# Fitting a nanobody to an acidic loop on a capsular biosynthesis protein

The surface this nanobody covers is mostly loop and rich in acidic side chains. At its center are two neighboring glutamates, an alanine and a phenylalanine, with aspartates scattered nearby and an arginine and a leucine supplied by a helix. It belongs to a capsular biosynthesis protein from Phycisphaerae.

Target sequence: MARQKSIMVDLDGVLCSEEAFHDRPLAQPLPGAQDAVRRLRAAGYIVVIYTARSWGEYRVTRQWLDDHGFEYDGLHMGKPVADYWIDDRAIAFTSWTEALPKIPGLQA

Starting nanobody: EVQLVESGGGLVQTGDSLRLSCAASGSTLINYSAAWFRQAPGKQRELVARVLSSGSASYADFAKVRFTISRDTAKQTVYLQMSSLRPEDTAVYYCAVYVRHREYWGQGTQVTVSS

Folding the sequences together gives this model.
Amino acid sequence: MARQKSIMVDLDGVLCSEEAFHDRPLAQPLPGAQDAVRRLRAAGYIVVIYTARSWGEYRVTRQWLDDHGFEYDGLHMGKPVADYWIDDRAIAFTSWTEALPKIPGLQA
Amino acid sequence: EVQLVESGGGLVQTGDSLRLSCAASGSTLINYSAAWFRQAPGKQRELVARVLSSGSASYADFAKVRFTISRDTAKQTVYLQMSSLRPEDTAVYYCAVYVRHREYWGQGTQVTVSS
């Protein structure tokens, strides 16, 4: 049996359209986002959404995810905002079509 | 760093049309929202139009019929098409872009509508 794996998935610009603070309730899921999260969990990943939104937005963010049918395992707020990340386990996101084939255990 | 440059302003007559442009440079923009604001002398800056990162647009009441916001993602440019201009549209028009949790503003372009 393969060991349990985890994946941290950004919210704004990855699962949903990135909107200005006052427009966040109007954000829409990005193409393929709900299916991507479902496929990650089906492949055995623990999926944690990791967002730069503040902890004060936790309830509203969780409600938005639930209303749009996201099936995830955890939600972590307060991701630091940075211009660049240097990390040996990162996937640079442009679209789910491009990202999924790069994730071990997912087919294109 | 994202830099915004507005253009297309100028002096026009009542009833004329103008197209304002806002060109973004410095970074590739994929998932961003954009807006046009304006500020007339002695007044507070006010929203004219916005386009969400998702593509949906909305407008201030005074702009709903006469103005159209759009963008060309390939050119990284945001537009405001203004028609049936009136003297009360005289203002400095500002472009704003929100992307990667940061808000960027241009320096503005003057639009002056004479009677």

Residues are numbered sequentially along each chain, without an antibody numbering scheme. Every structure here is computed, and every effect on binding is a judgment drawn from that predicted interface, not a measurement.

At the start, the nanobody's CDR2 loop lies against target Glu19, Asp23 and Leu26, while CDR3 covers target Glu18 through Ala20 and reaches Asp12 and Asp83. Each mutant is built from, and compared with, the best design so far, called the parent sequence.

## The CDR2 and CDR3 contact patches

Q: What does Leu52→Phe do in the nanobody's CDR2?

A: It is expected to reduce affinity, so the leucine stays. Leu52 nestles against target Glu19, Asp23 and Leu26, whereas the phenylalanine mutant cannot be placed reliably on the target. Both side chains are hydrophobic, which suggests that the larger, flatter ring is a poor fit for this spot.

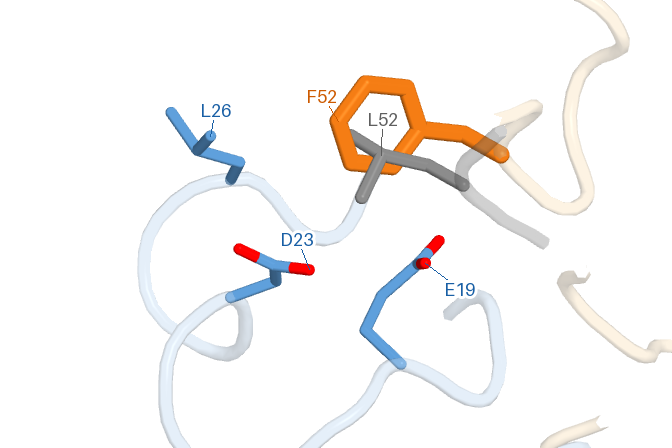
Leu52→Phe, with the old side chain in gray, the new one in orange, and target Glu19, Asp23 and Leu26 in blue. Here and below, any dashes link polar atoms that lie close in one sampled model; some don't hold up in repeat predictions, and the text doesn't count them.

Q: How does His101→Tyr fare in CDR3?

A: This mutation is expected to enhance affinity, and it joins the parent sequence. Like the histidine, the tyrosine rests against target Asp12, Ala52 and Val81 and makes a backbone hydrogen bond to Glu18. It also adds a hydrogen bond to Asp12. The likely advantage is a ring that preserves the packing while carrying a hydroxyl out to the aspartate.

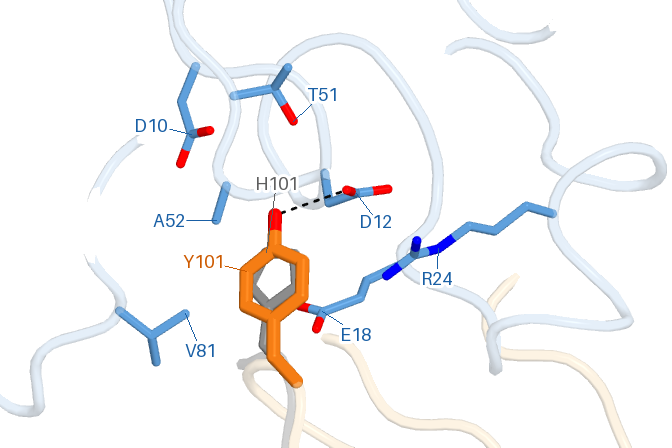
His101→Tyr among target residues including Asp12, Glu18, Ala52 and Val81.

## CDR1 and the target's Asp23

Q: What comes of Ser33→Trp/Ala57→Pro, in CDR1 and CDR2?

A: Enhanced affinity is predicted, and both mutations are carried forward. Ser33 only grazes target Glu19 and Ala20, but the tryptophan lies against both, extends to Asp23 and hydrogen-bonds to it. Binder position 57 has no lasting target contact before or after. The contacts point to the broad indole ring as the source of the gain, although a contribution from proline cannot be excluded.

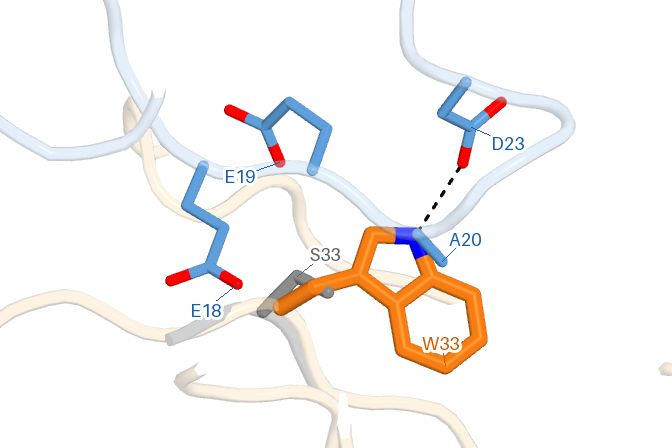
Ser33→Trp beside target Glu18, Glu19, Ala20 and Asp23.

## The aromatic residues of CDR3 and CDR1

Q: What happens with Tyr98→Arg/Arg102→Pro in CDR3?

A: The pair is expected to reduce affinity sharply and is dropped. In the parent sequence, Tyr98 covers target Glu18, Glu19 and Ala20 and hydrogen-bonds to Arg24, while binder Arg102 forms a salt bridge with target Asp83. The mutant has no dependable modelled position. Losing the ring, losing the salt bridge or constraining the loop with proline could each be responsible.

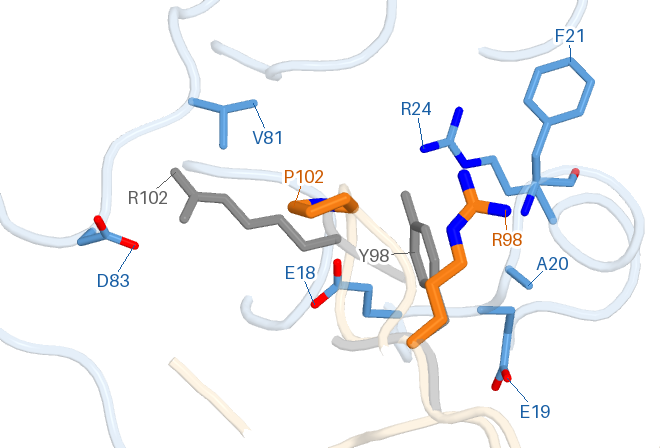
Tyr98→Arg/Arg102→Pro laid onto the parent's pose, with target residues including Glu18, Glu19, Arg24 and Asp83.

Q: And Tyr98→Arg/Tyr101→Arg?

A: A large drop in affinity is expected, so both tyrosines stay. Their rings provide packing, along with hydrogen bonds to target Arg24 and Asp12, and the double arginine mutant cannot be positioned with any certainty. Arginine might seem a natural partner for an acidic surface, but charge apparently does not replace these rings. The target's own Arg24 may also repel it.

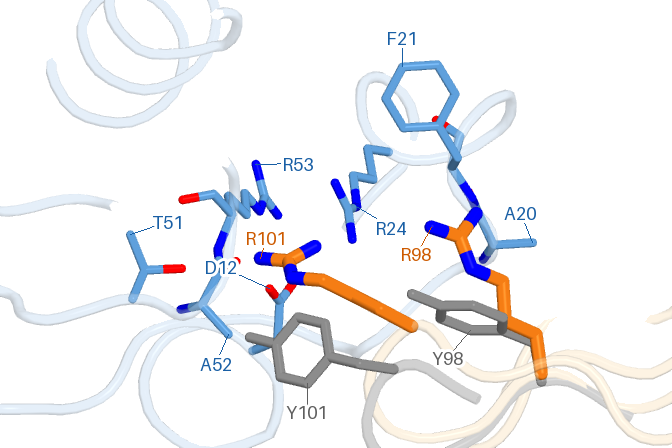
Tyr98→Arg/Tyr101→Arg laid onto the parent's pose, near target Asp12, Phe21, Arg24 and Arg53.

Q: What is the effect of Trp33→Ser/Tyr101→Arg?

A: This mutant is expected to reduce affinity greatly and is set aside. It removes the binder rings that hydrogen-bond to target Asp23 and Asp12, and no reliable bound arrangement emerges. Weakening both patches at once is a plausible cause, though the share of each is unknown.

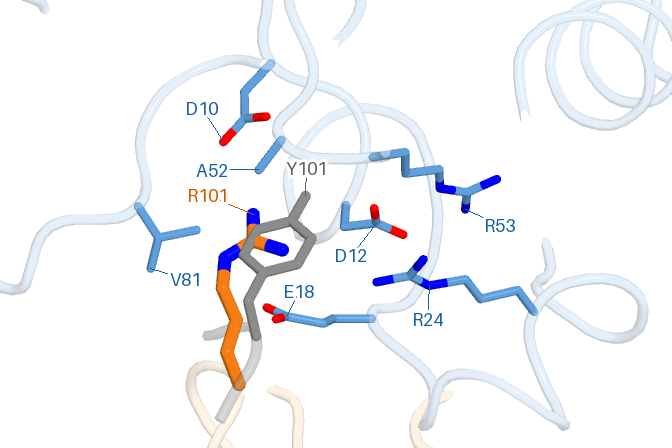
Tyr101→Arg with target residues including Asp12, Glu18, Arg24 and Val81.

Q: How about Trp33→Val/Ser56→Arg?

A: Predicted affinity falls steeply, and the parent sequence stands. Valine touches target Glu19 but lacks the tryptophan's contacts with Ala20 and Asp23. Binder Arg56 just brushes target Leu26, where serine had no steady contact. Elsewhere, binder Arg50 stops packing against target Asp23, and binder Tyr98 loses its hydrogen bond to target Arg24. Perhaps the large ring helps seat its neighbors, but the new arginine could also disturb them.

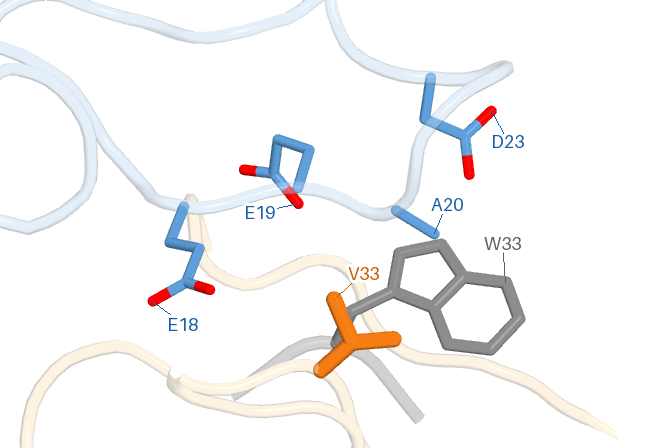
Trp33→Val next to target Glu18, Glu19, Ala20 and Asp23.

Q: Where does Leu52→His/Tyr98→Asp lead?

A: It is expected to reduce affinity by a wide margin, and neither mutation is kept. Both original side chains lean on target Glu19, and the mutant's placement is too uncertain to describe. Aspartate would bring negative charge toward target Glu18 and Glu19, while histidine would offer a more polar face to Leu26. Either could be costly.

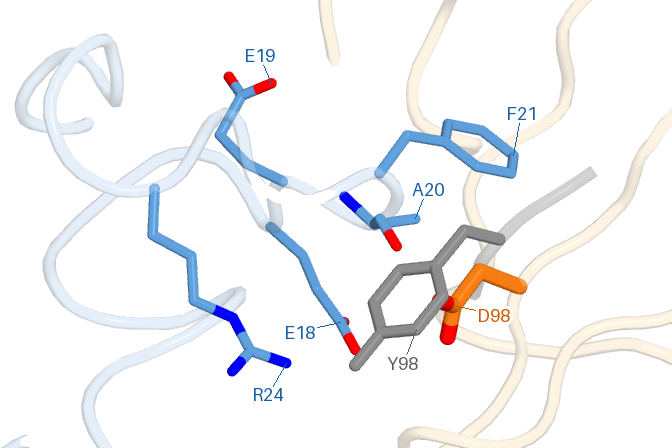
Tyr98→Asp with target Glu18, Glu19, Ala20, Phe21 and Arg24.

Q: What does Tyr98→Lys do on its own?

A: Much lower affinity is expected, so tyrosine remains. The ring that covers target Glu18 through Ala20 and bonds to Arg24 is gone, and no trustworthy complex is predicted. This mutant isolates binder position 98, and it suggests that a broad aromatic face matters more there than a charge opposite to the glutamates.

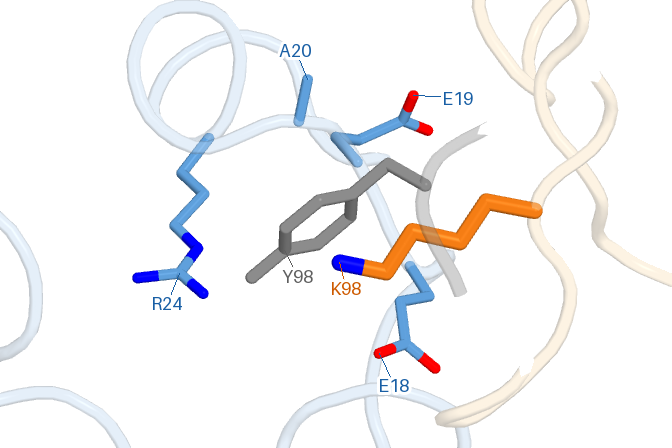
Tyr98→Lys beside target Glu18, Glu19, Ala20 and Arg24.

## Around the target's Glu19

Q: How does CDR2 respond to Ser53→Asn/Ser54→Asn?

A: The change is expected to reduce affinity, and the serines are retained. Asn53 keeps the backbone hydrogen bond to target Glu19, and adds contact with Ser17 and a hydrogen bond to the Glu18 backbone. However, binder Ser54 has a backbone hydrogen bond to target Glu19 and sits against Gln28, and its replacement only skims them. The loss at position 54 may outweigh the new contacts at 53.

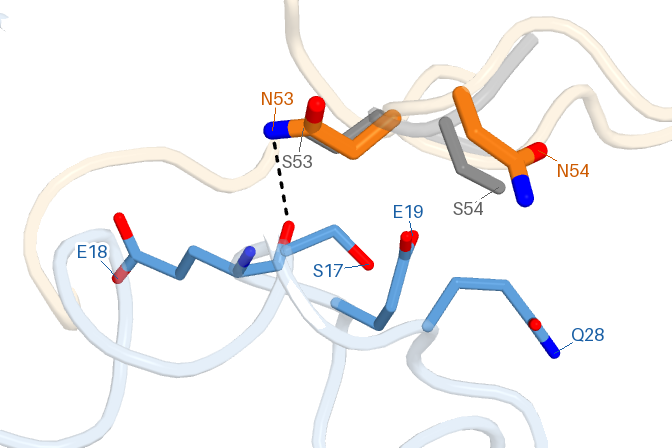
Ser53→Asn/Ser54→Asn with target Ser17, Glu18, Glu19 and Gln28.

Q: What follows from Trp33→Met/Arg102→Ile?

A: A major loss of affinity is predicted, and the mutant is discarded. Methionine cannot reproduce the tryptophan's hydrogen bond to target Asp23, and isoleucine cannot form the arginine's salt bridge with target Asp83. The mutant has no well-defined placement, but hydrophobic bulk alone seems insufficient at one or both positions.

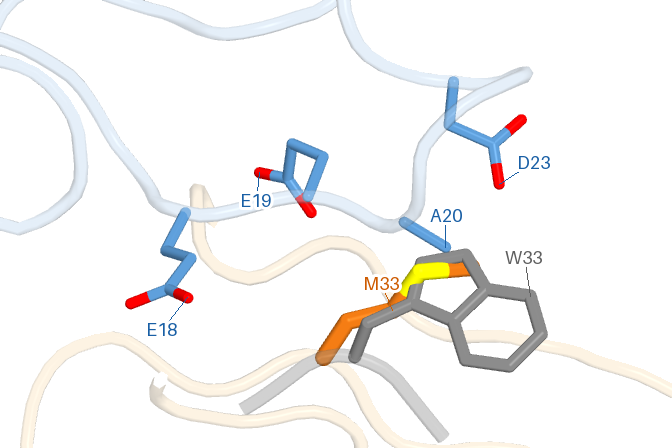
Trp33→Met near target Glu18, Glu19, Ala20 and Asp23.

Q: What about Leu52→Arg/Val99→Gln?

A: Together they are expected to reduce affinity severely, leaving the parent sequence unchanged. Leu52 fits against target Glu19, Asp23 and Leu26, whereas binder Val99 scarcely meets target Glu18. That makes the leucine the likelier loss, but the mutant yields no reliable structure to check this against.

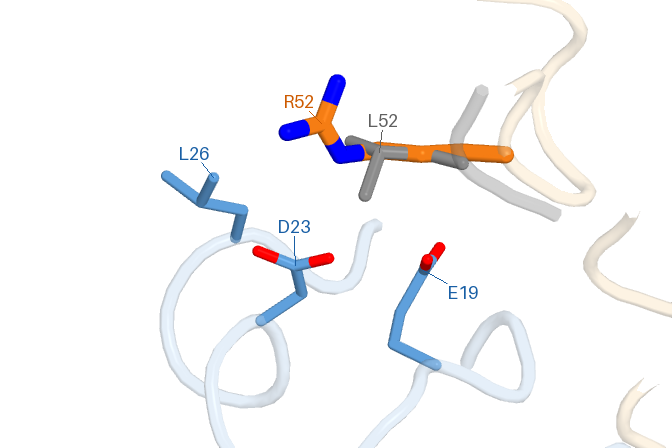
Leu52→Arg facing target Glu19, Asp23 and Leu26.

## Around the target's Glu18

Q: What does Tyr98→Trp/Arg100→Asn do in CDR3?

A: It is expected to enhance affinity, and both mutations enter the parent sequence. Trp98 still covers target Glu18, Glu19 and Ala20, now reaches Phe21, and trades the hydrogen bond to Arg24 for one to Glu18. Binder Asn100 keeps the backbone hydrogen bond to target Glu18 and adds a bond to the Ala82 backbone. The wider ring and the short amide both look useful, and neither can be credited alone.

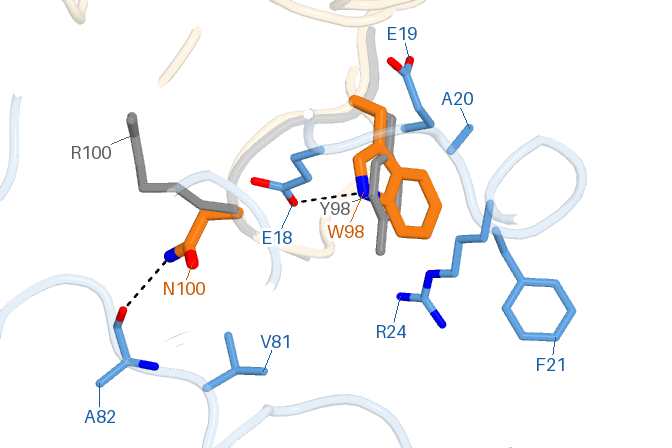
Tyr98→Trp/Arg100→Asn among target residues including Glu18, Phe21, Arg24 and Ala82.

Q: How does Ser53→Ile/Tyr101→Glu turn out?

A: Affinity is expected to fall sharply, so neither is adopted. Ser53 makes a backbone hydrogen bond to target Glu19, and binder Tyr101 fills the patch at target Asp12, Ala52 and Val81. The mutant's contacts cannot be assigned with confidence. Glutamate probably repels Asp12, and the branched isoleucine may crowd CDR2.

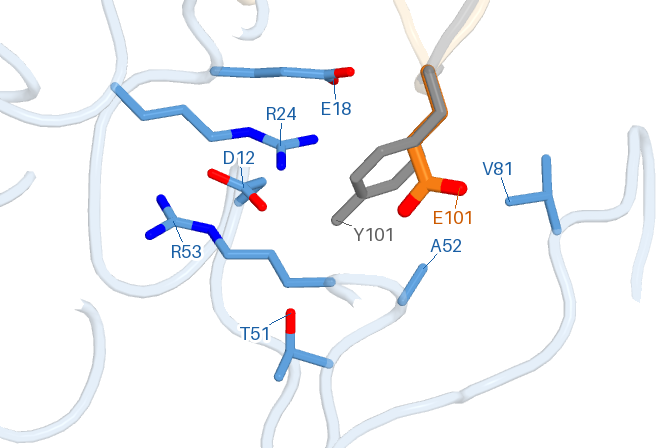
Tyr101→Glu laid onto the parent's pose, with target residues including Asp12, Glu18, Ala52 and Val81.

Q: What is the result of Ser53→His alone?

A: It is expected to reduce affinity, and serine stays. Histidine preserves the backbone hydrogen bond to target Glu19 and gains contact with Ser17 and Glu18, so the contacts do not explain the decline. Touching more of the target does not guarantee a better prediction.

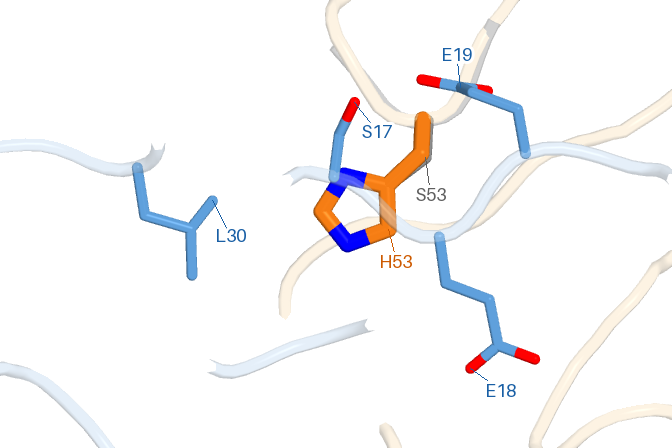
Ser53→His alongside target Ser17, Glu18, Glu19 and Leu30.

## The CDR2 contacts at the target's Asp23

Q: What happens with Arg50→Glu/Asn100→Lys?

A: The prediction is for greatly reduced affinity, and the pair is not kept. Binder Arg50 lies against target Asp23 in a salt bridge, so glutamate would turn attraction into repulsion. Lysine also replaces the amide that bonds to the backbone of target Ala82. With no credible placement for the mutant, either explanation remains possible.

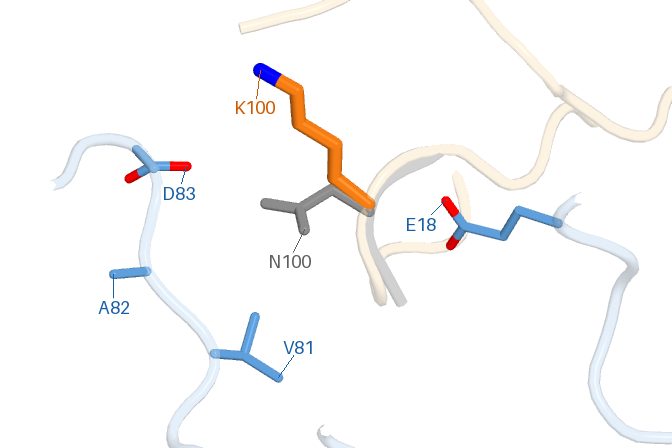
Asn100→Lys laid onto the parent's pose, near target Glu18, Val81, Ala82 and Asp83.

Q: How does Leu52→Phe/Ser53→Pro fare?

A: It is expected to reduce affinity drastically, and the parent sequence holds. Both original residues engage target Glu19, and the mutant finds no convincing fit. Phenylalanine is already unfavorable alone in the starting design. Proline restricts the backbone and lacks an amide hydrogen, so it may also break the backbone hydrogen bond to Glu19.

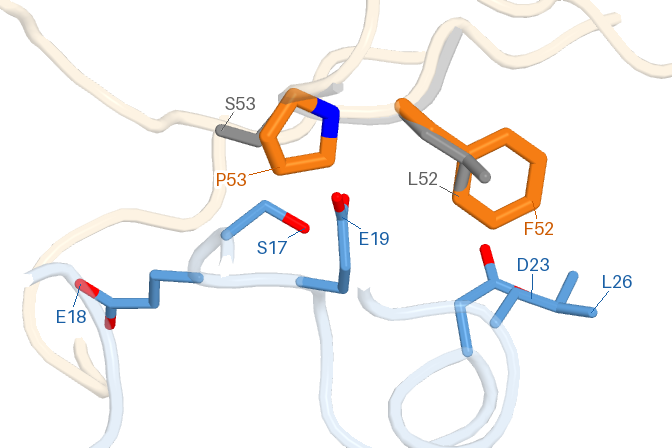
Leu52→Phe/Ser53→Pro laid onto the parent's pose, with target Ser17, Glu18, Glu19, Asp23 and Leu26.

## The whole interface

The best design carries Ser33→Trp/Ala57→Pro/Tyr98→Trp/Arg100→Asn/His101→Tyr. Its interface is modelled with confidence, and its predicted affinity is far better than the starting nanobody's.

Final nanobody: EVQLVESGGGLVQTGDSLRLSCAASGSTLINYWAAWFRQAPGKQRELVARVLSSGSPSYADFAKVRFTISRDTAKQTVYLQMSSLRPEDTAVYYCAVWVNYREYWGQGTQVTVSS

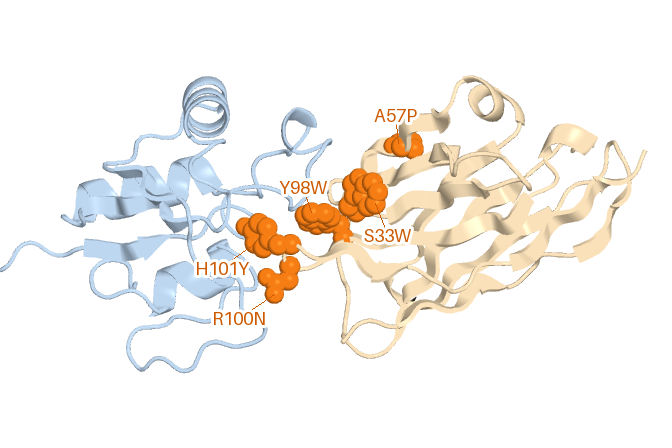
The final complex, with the target in pale blue, the nanobody in pale orange and the mutated side chains as orange spheres.

The predictions favor aromatic side chains that can both cover this acidic surface and donate hydrogen bonds to it. Binder Trp33 pairs this way with target Asp23, Trp98 with target Glu18, and Tyr101 with target Asp12. Around them, the favored design has Arg50 and Arg102 in salt bridges with target Asp23 and Asp83, and Asn100 bonding to the target's backbone. In CDR2 it keeps a leucine at 52 and small serines at 53 and 54.

The predictions argue against lysine at binder position 98, phenylalanine at 52 and histidine at 53, each tested alone. Combined mutants also caution against giving up the aromatic rings, placing acids at 50, 98 or 101, and putting proline at 53 or 102. Despite the target's acidity, positive charge appears useful where it meets a specific aspartate, and a poor substitute for a well-fitted ring.